Fitting a nanobody to the FAD assembly factor SdhE

The site on SdhE, here from an unclassified Devosia, is a largely helical surface where acidic and basic side chains lie among hydrophobic ones. A binder must cover the nonpolar groups without stranding a charge or leaving a polar group unpaired.

Target sequence: MTAGEEIAIRRKRLRYRAWHRGTKEMDLVLGPFADAHLENYDEAQLDKLEALMNEEDPPLLKWVLRQEEPPAHVDRSFLDLLIADHEARVAR

Starting nanobody: QVQLQESGGGLVQAGDSLRLSCAASGRTTSLSLMGWFRQAPGKEREFVAASASDNVYADSVKGRFTISRNNAKNTVYLQMNSLKPEDTAVYYCVALENLSGSSSSRYNVKVYWGQGTQVTVSS

Folding the sequences together gives this model.
């Protein structure tokens, strides 16, 4: 398996994880984001997304809805991108 | 408050280039992210590009569009090369103001949208 095939498989697995969070609300936060962004993500960008998806969903949702400040280990620039993407989809 | 004003849209032919600008005014010292979304007729608003700690692009525009930011002018630019008819949309500027450090326990980030600028690419 080539390096290009490994990263393609990783993108598919992360896209699957993004759409299968167990609630419709979390699926709709992460799923469309993954569909729009992942095909051209490099390993470092995939690491950032995977780190967010490894968080428990109740706090992750609170951060996306800005109901709770994320802890220091969370990449705030990446979270802010997720927030902007979610806001664009729920606007109007 | 933050106000955003887009400019640089217009009617061009496939293969042409355009440069969009978005100037932020008001309380601009805490803008953590500036970027671009677009909305084609009958479609939902979709991500195009953002400048934060690094630059990120939607799959459909990577290699053709370049985002840049002048923090001294609180302005973000989108250089759009090799335009295609499918790039036709209203392009909206977005900015996120990070107000963290307040006494609130909430994640104090505000999202601002511009009014949009039309880009039309004829074949």
């Amino acid at each position: 398996m080539t390096a290009g095939e490994e990263i393609a498989i990783r993108r598919k697995r992360l896209r699957y994880r993004a759409w299968h969070r167990g609630t419709k609300e979390m699926d709709l936060v992460l799923g469309p984001f993954a569909d729009a962004h992942l095909e051209n993500y490099d390993e470092a960008q995939l690491d950032k997304l995977e780190a967010l998806m490894n968080e428990e969903d109740p706090p992750l949702l609170k951060w996306v809805l800005r109901q709770e400040e994320p802890p220091a280990h969370v990449d705030r620039s990446f979270l802010d991108l997720l927030i902007a993407d979610h806001e664009a989809r729920v606007a109007r | 408050q933050v106000q955003l004003q887009e400019s640089g849209g217009g009617l061009v032919q496939a293969g042409d280039s355009l440069r969009l600008s978005c100037a932020a005014s008001g309380r601009t010292t805490s803008l953590s992210l500036m970027g671009w979304f677009r909305q084609a007729p009958g479609k939902e608003r979709e991500f195009v590009a953002a400048s934060a700690s690094d630059n990120v692009y939607a799959d459909s525009v990577k290699g053709r569009f370049t985002i840049s930011r002048n923090n001294a002018k609180n302005t973000v630019y989108l250089q759009m090369n090799s335009l295609k008819p499918e790039d036709t949309a209203v392009y909206y500027c977005v900015a996120l103001e990070n107000l963290s450090g307040s006494s609130s326990s909430r994640y104090n980030v505000k999202v601002y949208w511009g009014q949009g600028t039309q880009v039309t690419v004829s074949s």

Numbering runs sequentially along each chain and follows no antibody scheme. All structures and outcomes here come from calculation, and none has been measured. Each step changes the nanobody and is compared with the baseline, the best design so far.

At the start, the binder's framework residues F37, R45, F47 and W113 and its three CDR loops meet the target, largely along the helix bearing target D80, L81 and A84. CDR3 also reaches the target loop from R66 to P70.

1. Changing V to A at position 109 sharply reduces predicted binding. This CDR3 valine hydrogen-bonds to target R66 through its backbone, which alanine shares, yet the variant has no reliable docked structure. The contacts do not explain this, though the branched side chain may support the loop.

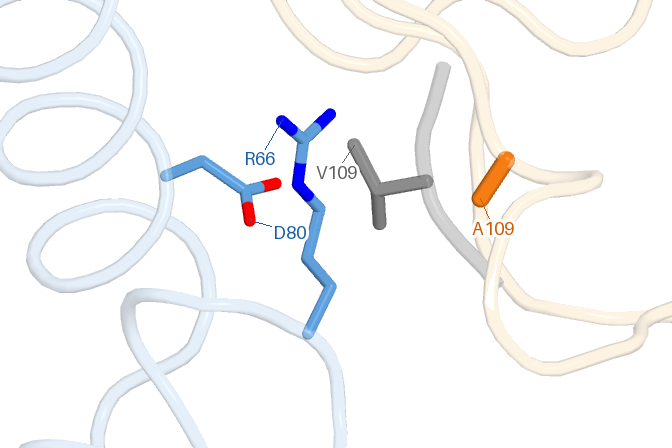
V to A at position 109, overlaid on the earlier pose near target R66 and D80, with the old side chain gray, the new one orange and target residues blue. In every panel, a dashed line is a polar contact in that particular model; only those that persist from model to model count as bonds in the text.

2. With A to V at position 52 and S to D at position 53, predicted binding is improved. In CDR2, valine rests against target S77, which alanine only grazed. Aspartate keeps serine's hydrogen bond to S77, although it brings negative charge near target D75. Their shares cannot be separated, and both enter the baseline.

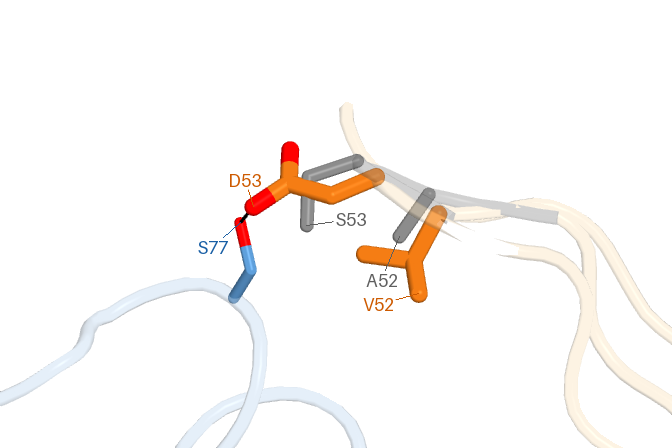
A to V at position 52 and S to D at position 53, with target S77.

3. Changing N to G at position 98 ranks far worse. The CDR3 asparagine only brushes target D80, but without it the complex cannot be modelled with confidence. Glycine may make the loop too flexible here.

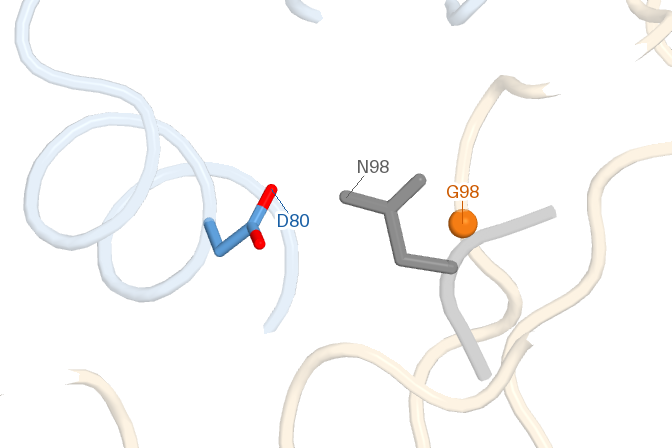
N to G at position 98, with target D80.

4. With N to L at position 98, predicted affinity is lower. Leucine is about the size of asparagine but makes no consistent target contact. Its side chain cannot hydrogen-bond, which may suit these polar surroundings poorly.

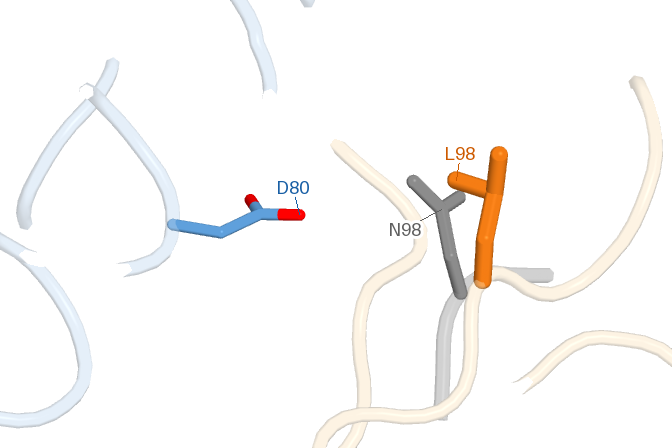
N to L at position 98, with target D80.

5. Combining D to I at position 53, V to G at 56, N to R at 98 and Y to A at 107 ranks far worse. No dependable pose emerges. Binder Y107 had lain against target R66, E69, P70, L79 and I83 and hydrogen-bonded to D80. Losing that ring is a plausible cause, but is not isolated.

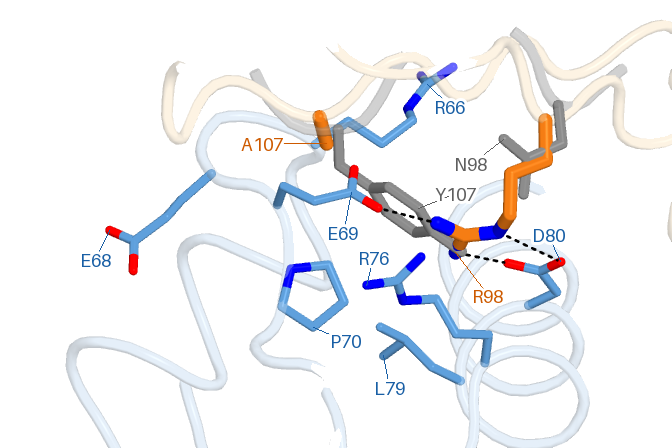
Y to A at position 107 and N to R at position 98, with target residues including R66, P70 and D80.

6. Predicted binding is reduced by S to D at position 100. The CDR3 serine skims target E69 and R76, while aspartate holds no stable contact. Binder N98 gains a hydrogen bond to target R76, but binder S105 and Y107 lose their backbone bonds to target E69 and R66. The added charge may displace the loop.

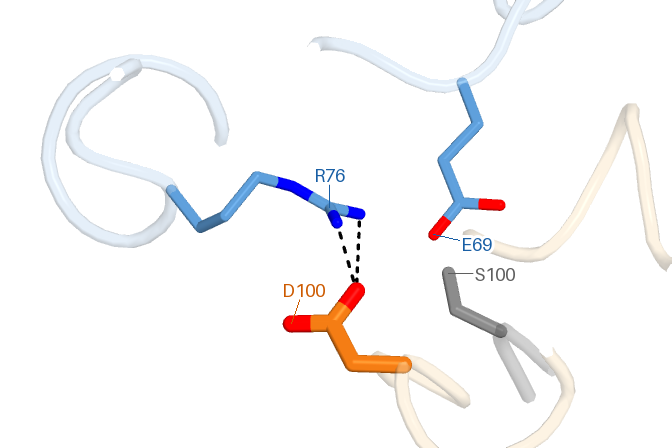
S to D at position 100, with target E69 and R76.

7. Together, V to Y at position 109 and V to P at 111 make predicted affinity much lower. The valines had bonded to target R66 through the backbone and leaned on target E87, respectively, and the variant's placement is now uncertain. A bulky ring or a constrained backbone could distort CDR3.

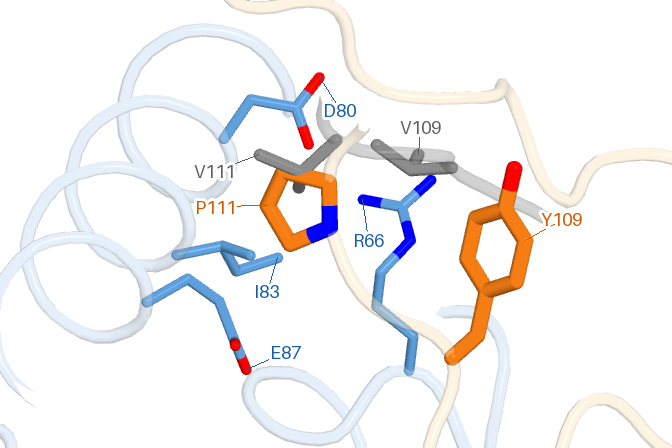
V to Y at position 109 and V to P at position 111, with target R66, D80, I83 and E87.

8. A variant with S to W at position 32, D to S at 59, S to T at 105 and V to T at 111 ranks far worse. It yields no trustworthy complex. Binder S32 had hydrogen-bonded to target D80, D59 to target E39 and N40, and S105 to target E69. With so much disturbed, no single cause stands out.

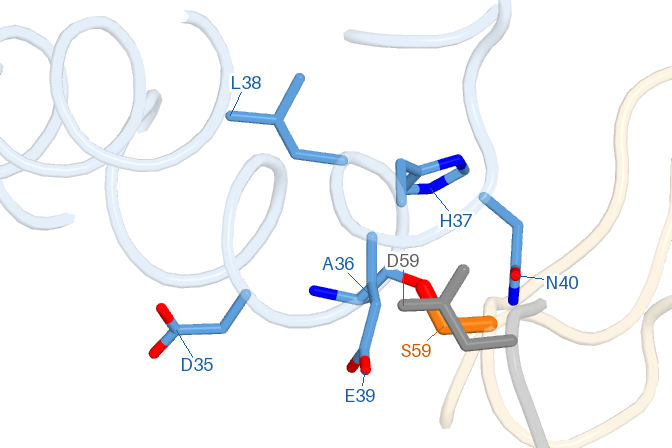
D to S at position 59, with target D35 through N40.

9. Changing A to M at position 50 greatly reduces predicted binding. Methionine presses against target L81, which alanine hardly reached, but binder S32 loses its bond to target D80 and binder V52 leaves target S77. The longer CDR2 side chain seems to wedge its neighbours away.

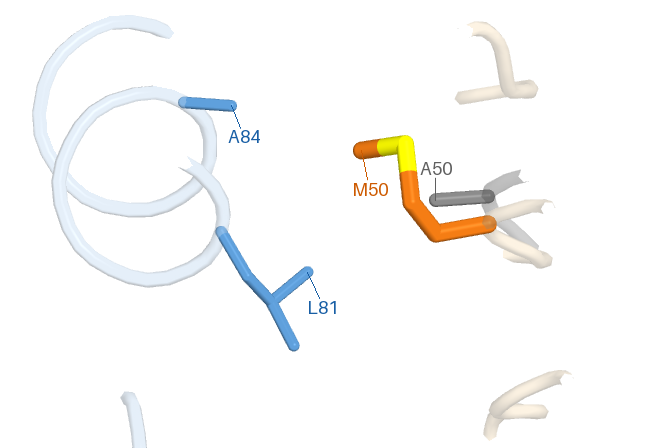
A to M at position 50, with target L81 and A84.

10. With A to F at position 50, V to L at 52, Y to K at 107 and V to M at 111, predicted affinity is far lower. No convincing pose is found. Bulk again enters position 50, and a flexible cation replaces the broad ring at 107. Either could be costly.

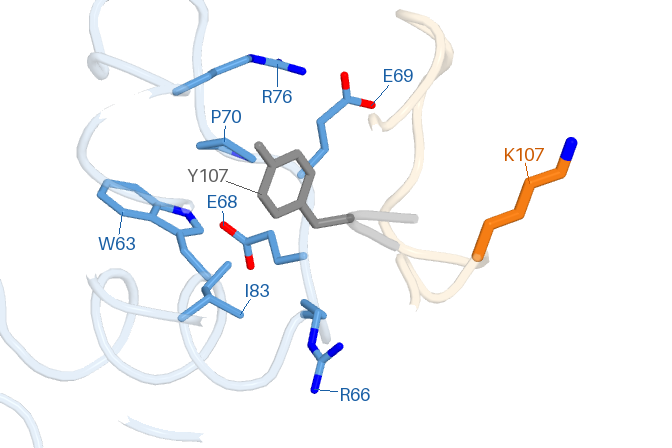
Y to K at position 107, overlaid on the earlier pose with target residues including R66, P70 and I83.

11. Changing V to Y at position 56 greatly improves predicted binding. The CDR2 valine met only target L81, whereas tyrosine also reaches target Y41, Q45 and F78 and hydrogen-bonds to K48. Binder D53 trades its hydrogen bond to target S77 for a salt bridge with K48, and binder D54 bonds to target Q45. A ring with a polar tip appears to suit this hydrophobic patch and its polar rim. The change joins the baseline.

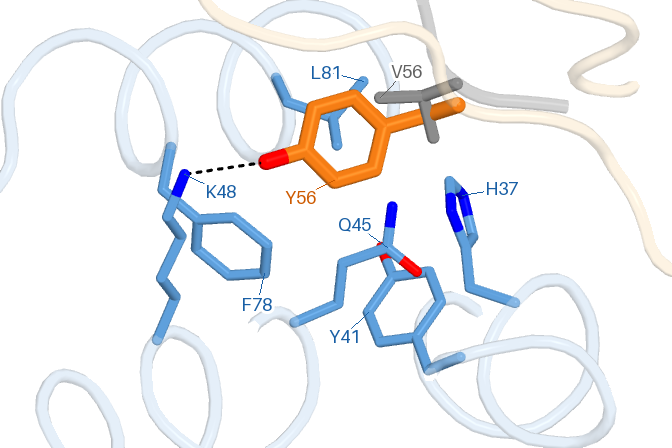
V to Y at position 56, with target Y41, Q45, K48, F78 and L81.

12. Making V to G at position 52, D to R at 53, Y to V at 56 and S to R at 105 ranks far worse. Glycine leaves target S77, R53 cannot form aspartate's salt bridge with target K48, and valine retains only target L81. Reversing step 11 probably accounts for part of the loss.

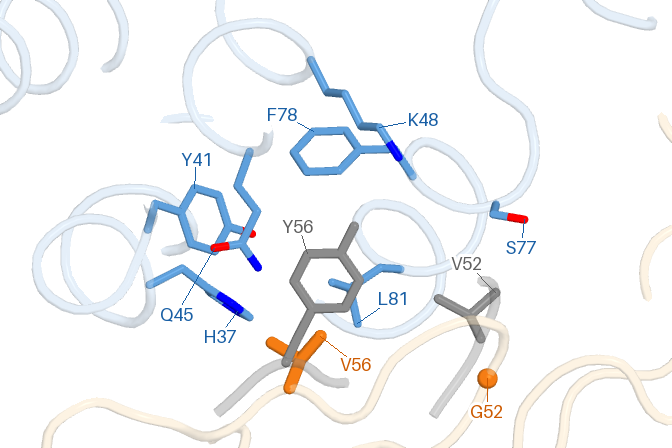
Y to V at position 56 and V to G at position 52, with target residues including S77, F78 and L81.

13. Predicted binding falls steeply with L to I at position 33, D to N at 54, Y to V at 56 and S to R at 105. Isoleucine widens its contact to target S77 and D80, but asparagine loses the bond to target Q45 and valine meets only target Y41. The missing ring is again a likely contributor.

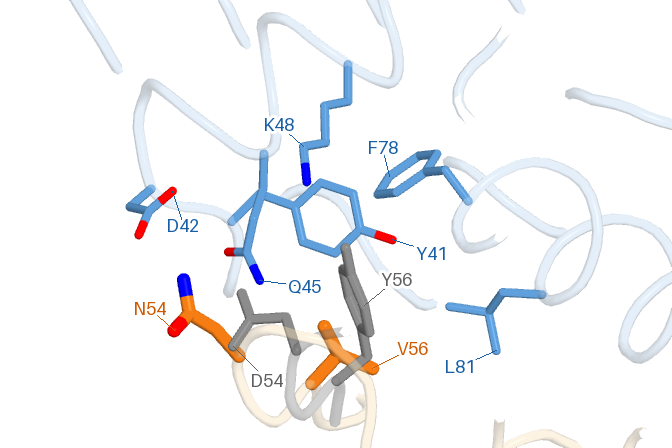
Y to V at position 56 and D to N at position 54, with target residues including Y41, Q45 and F78.

14. Changing N to Y at position 98 leaves predicted binding essentially unchanged. Tyrosine grazes target R76 instead of D80, and binder S100 loses a hydrogen bond to R76. Unlike glycine or leucine, tyrosine keeps a polar side-chain group, which may explain the tolerance. The baseline retains asparagine.

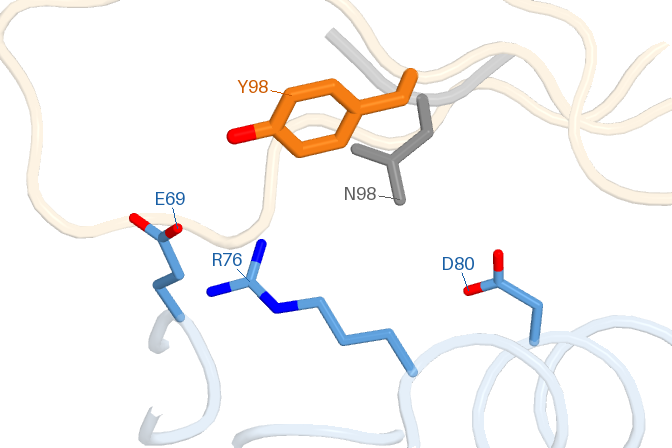
N to Y at position 98, with target E69, R76 and D80.

15. With S to G at position 105, the design ranks about the same. Serine only skirts target Q67 to E69 in this baseline, while glycine forms a backbone hydrogen bond with E69. The side chain seems dispensable, but the change is not adopted.

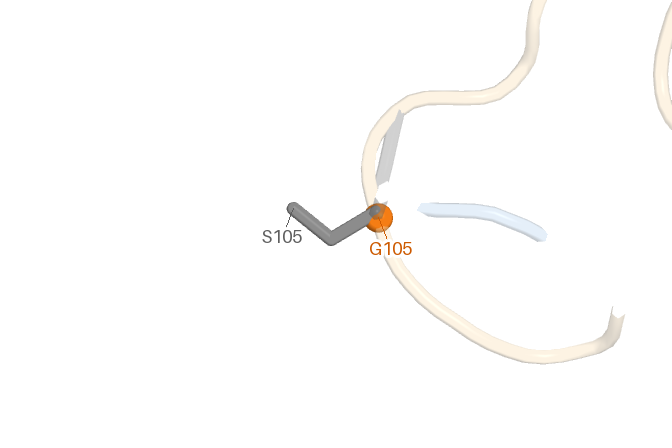
S to G at position 105, with no target residue near enough to draw.

16. Combining L to M at position 33, D to N at 54, R to I at 106 and Y to P at 107 makes predicted affinity much lower. Binder contacts from position 54 to target Q45 and from 106 to target Q67 fade. Proline stays beside the target loop but loses tyrosine's reach to L79, D80 and I83. It also lacks a backbone NH, and the bond to target R66 disappears.

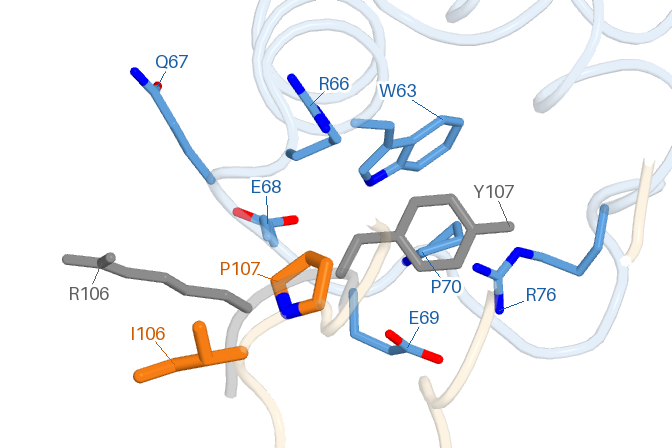
Y to P at position 107 and R to I at position 106, with target residues including R66 through P70.

17. Pairing N to Y at position 98 with S to G at 105 leaves predicted affinity about level. Tyrosine now hydrogen-bonds to target R76 and glycine to target E69, while binder S100 loses its bond to R76. Contacts seem to be exchanged without net benefit, and the baseline stands.

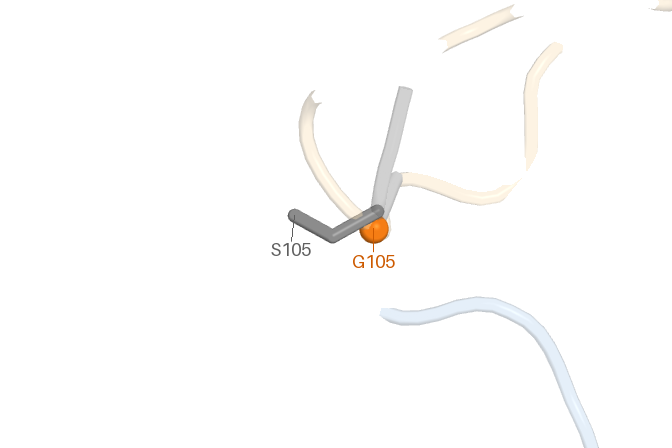
S to G at position 105, made alongside the change at 98, with no target residue near enough to draw.

18. With S to R at position 32, A to G at 58, S to P at 100 and S to G at 105, predicted binding is improved. In CDR1, arginine turns a hydrogen bond with target D80 into a salt bridge and lies against target S77. Binder G58 bonds through its backbone to target N40 as binder D59 lets go, and G105 bonds to target E69. Proline gives up the bond to target R76. G105 was neutral alone and the others are not isolated, so credit goes to the set, which becomes the baseline.

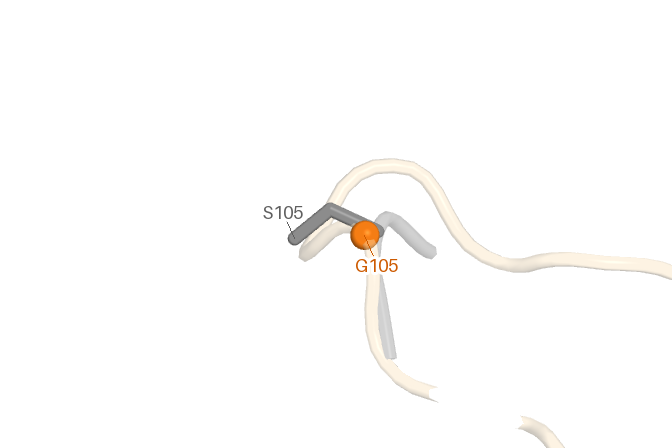
S to G at position 105, one of the combined changes, with no target residue near enough to draw.

19. Changing R to K at position 32 and R to S at 106 ranks about the same. Lysine loses the salt bridge to target D80, while serine still touches target Q67. Neither arginine appears essential, which cautions against crediting step 18 to that bridge. The baseline is kept.

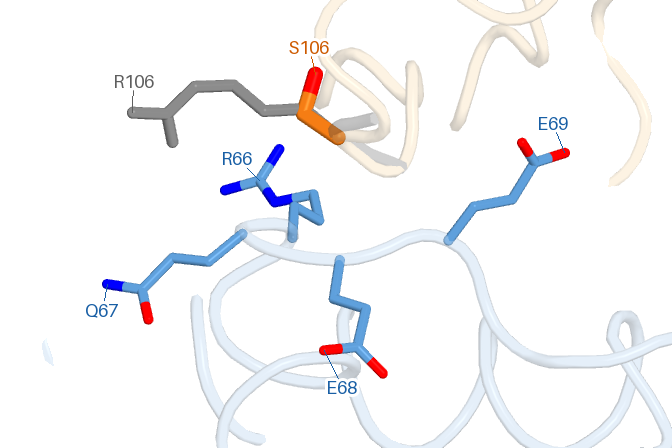
R to S at position 106, with target R66 through E69.

The best design is that of step 18, carrying R32, V52, D53, Y56, G58, P100 and G105. It ranks far better than the start, and its interface is modelled with confidence.

Final nanobody: QVQLQESGGGLVQAGDSLRLSCAASGRTTSLRLMGWFRQAPGKEREFVAASVDDNYYGDSVKGRFTISRNNAKNTVYLQMNSLKPEDTAVYYCVALENLPGSSSGRYNVKVYWGQGTQVTVSS

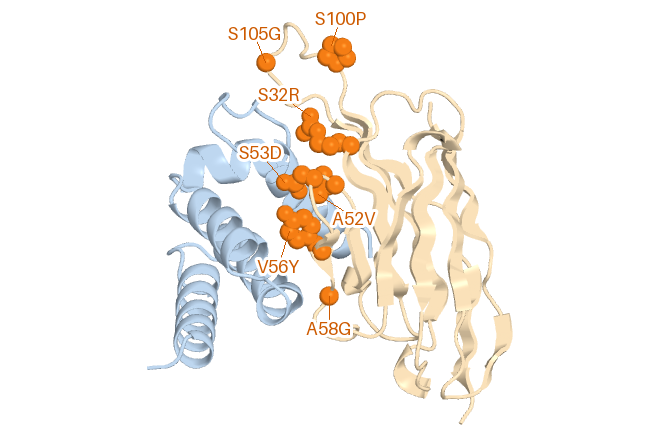
The final complex, with the target pale blue, the binder pale orange and side chains that differ from the start as orange spheres.

The predictions most clearly favor tyrosine at binder position 56, covering target Y41, Q45, F78 and L81. Beside it, they are consistent with valine at 52 and aspartates at 53 and 54, facing target S77, K48 and Q45. In CDR3 they favor retaining V109 and, on less direct evidence, Y107, which spans the target's R66 loop and D80 helix. Binder L33, L96 and the framework supply further packing along that helix. Position 98 appears to prefer a side chain that can hydrogen-bond, while 32, 105 and 106 allow some variety. The predictions disfavor bulk at 50, glycine or leucine at 98, aspartate at 100 and alanine at 109, and every combination that removes the ring at 56 or 107 ranks far worse.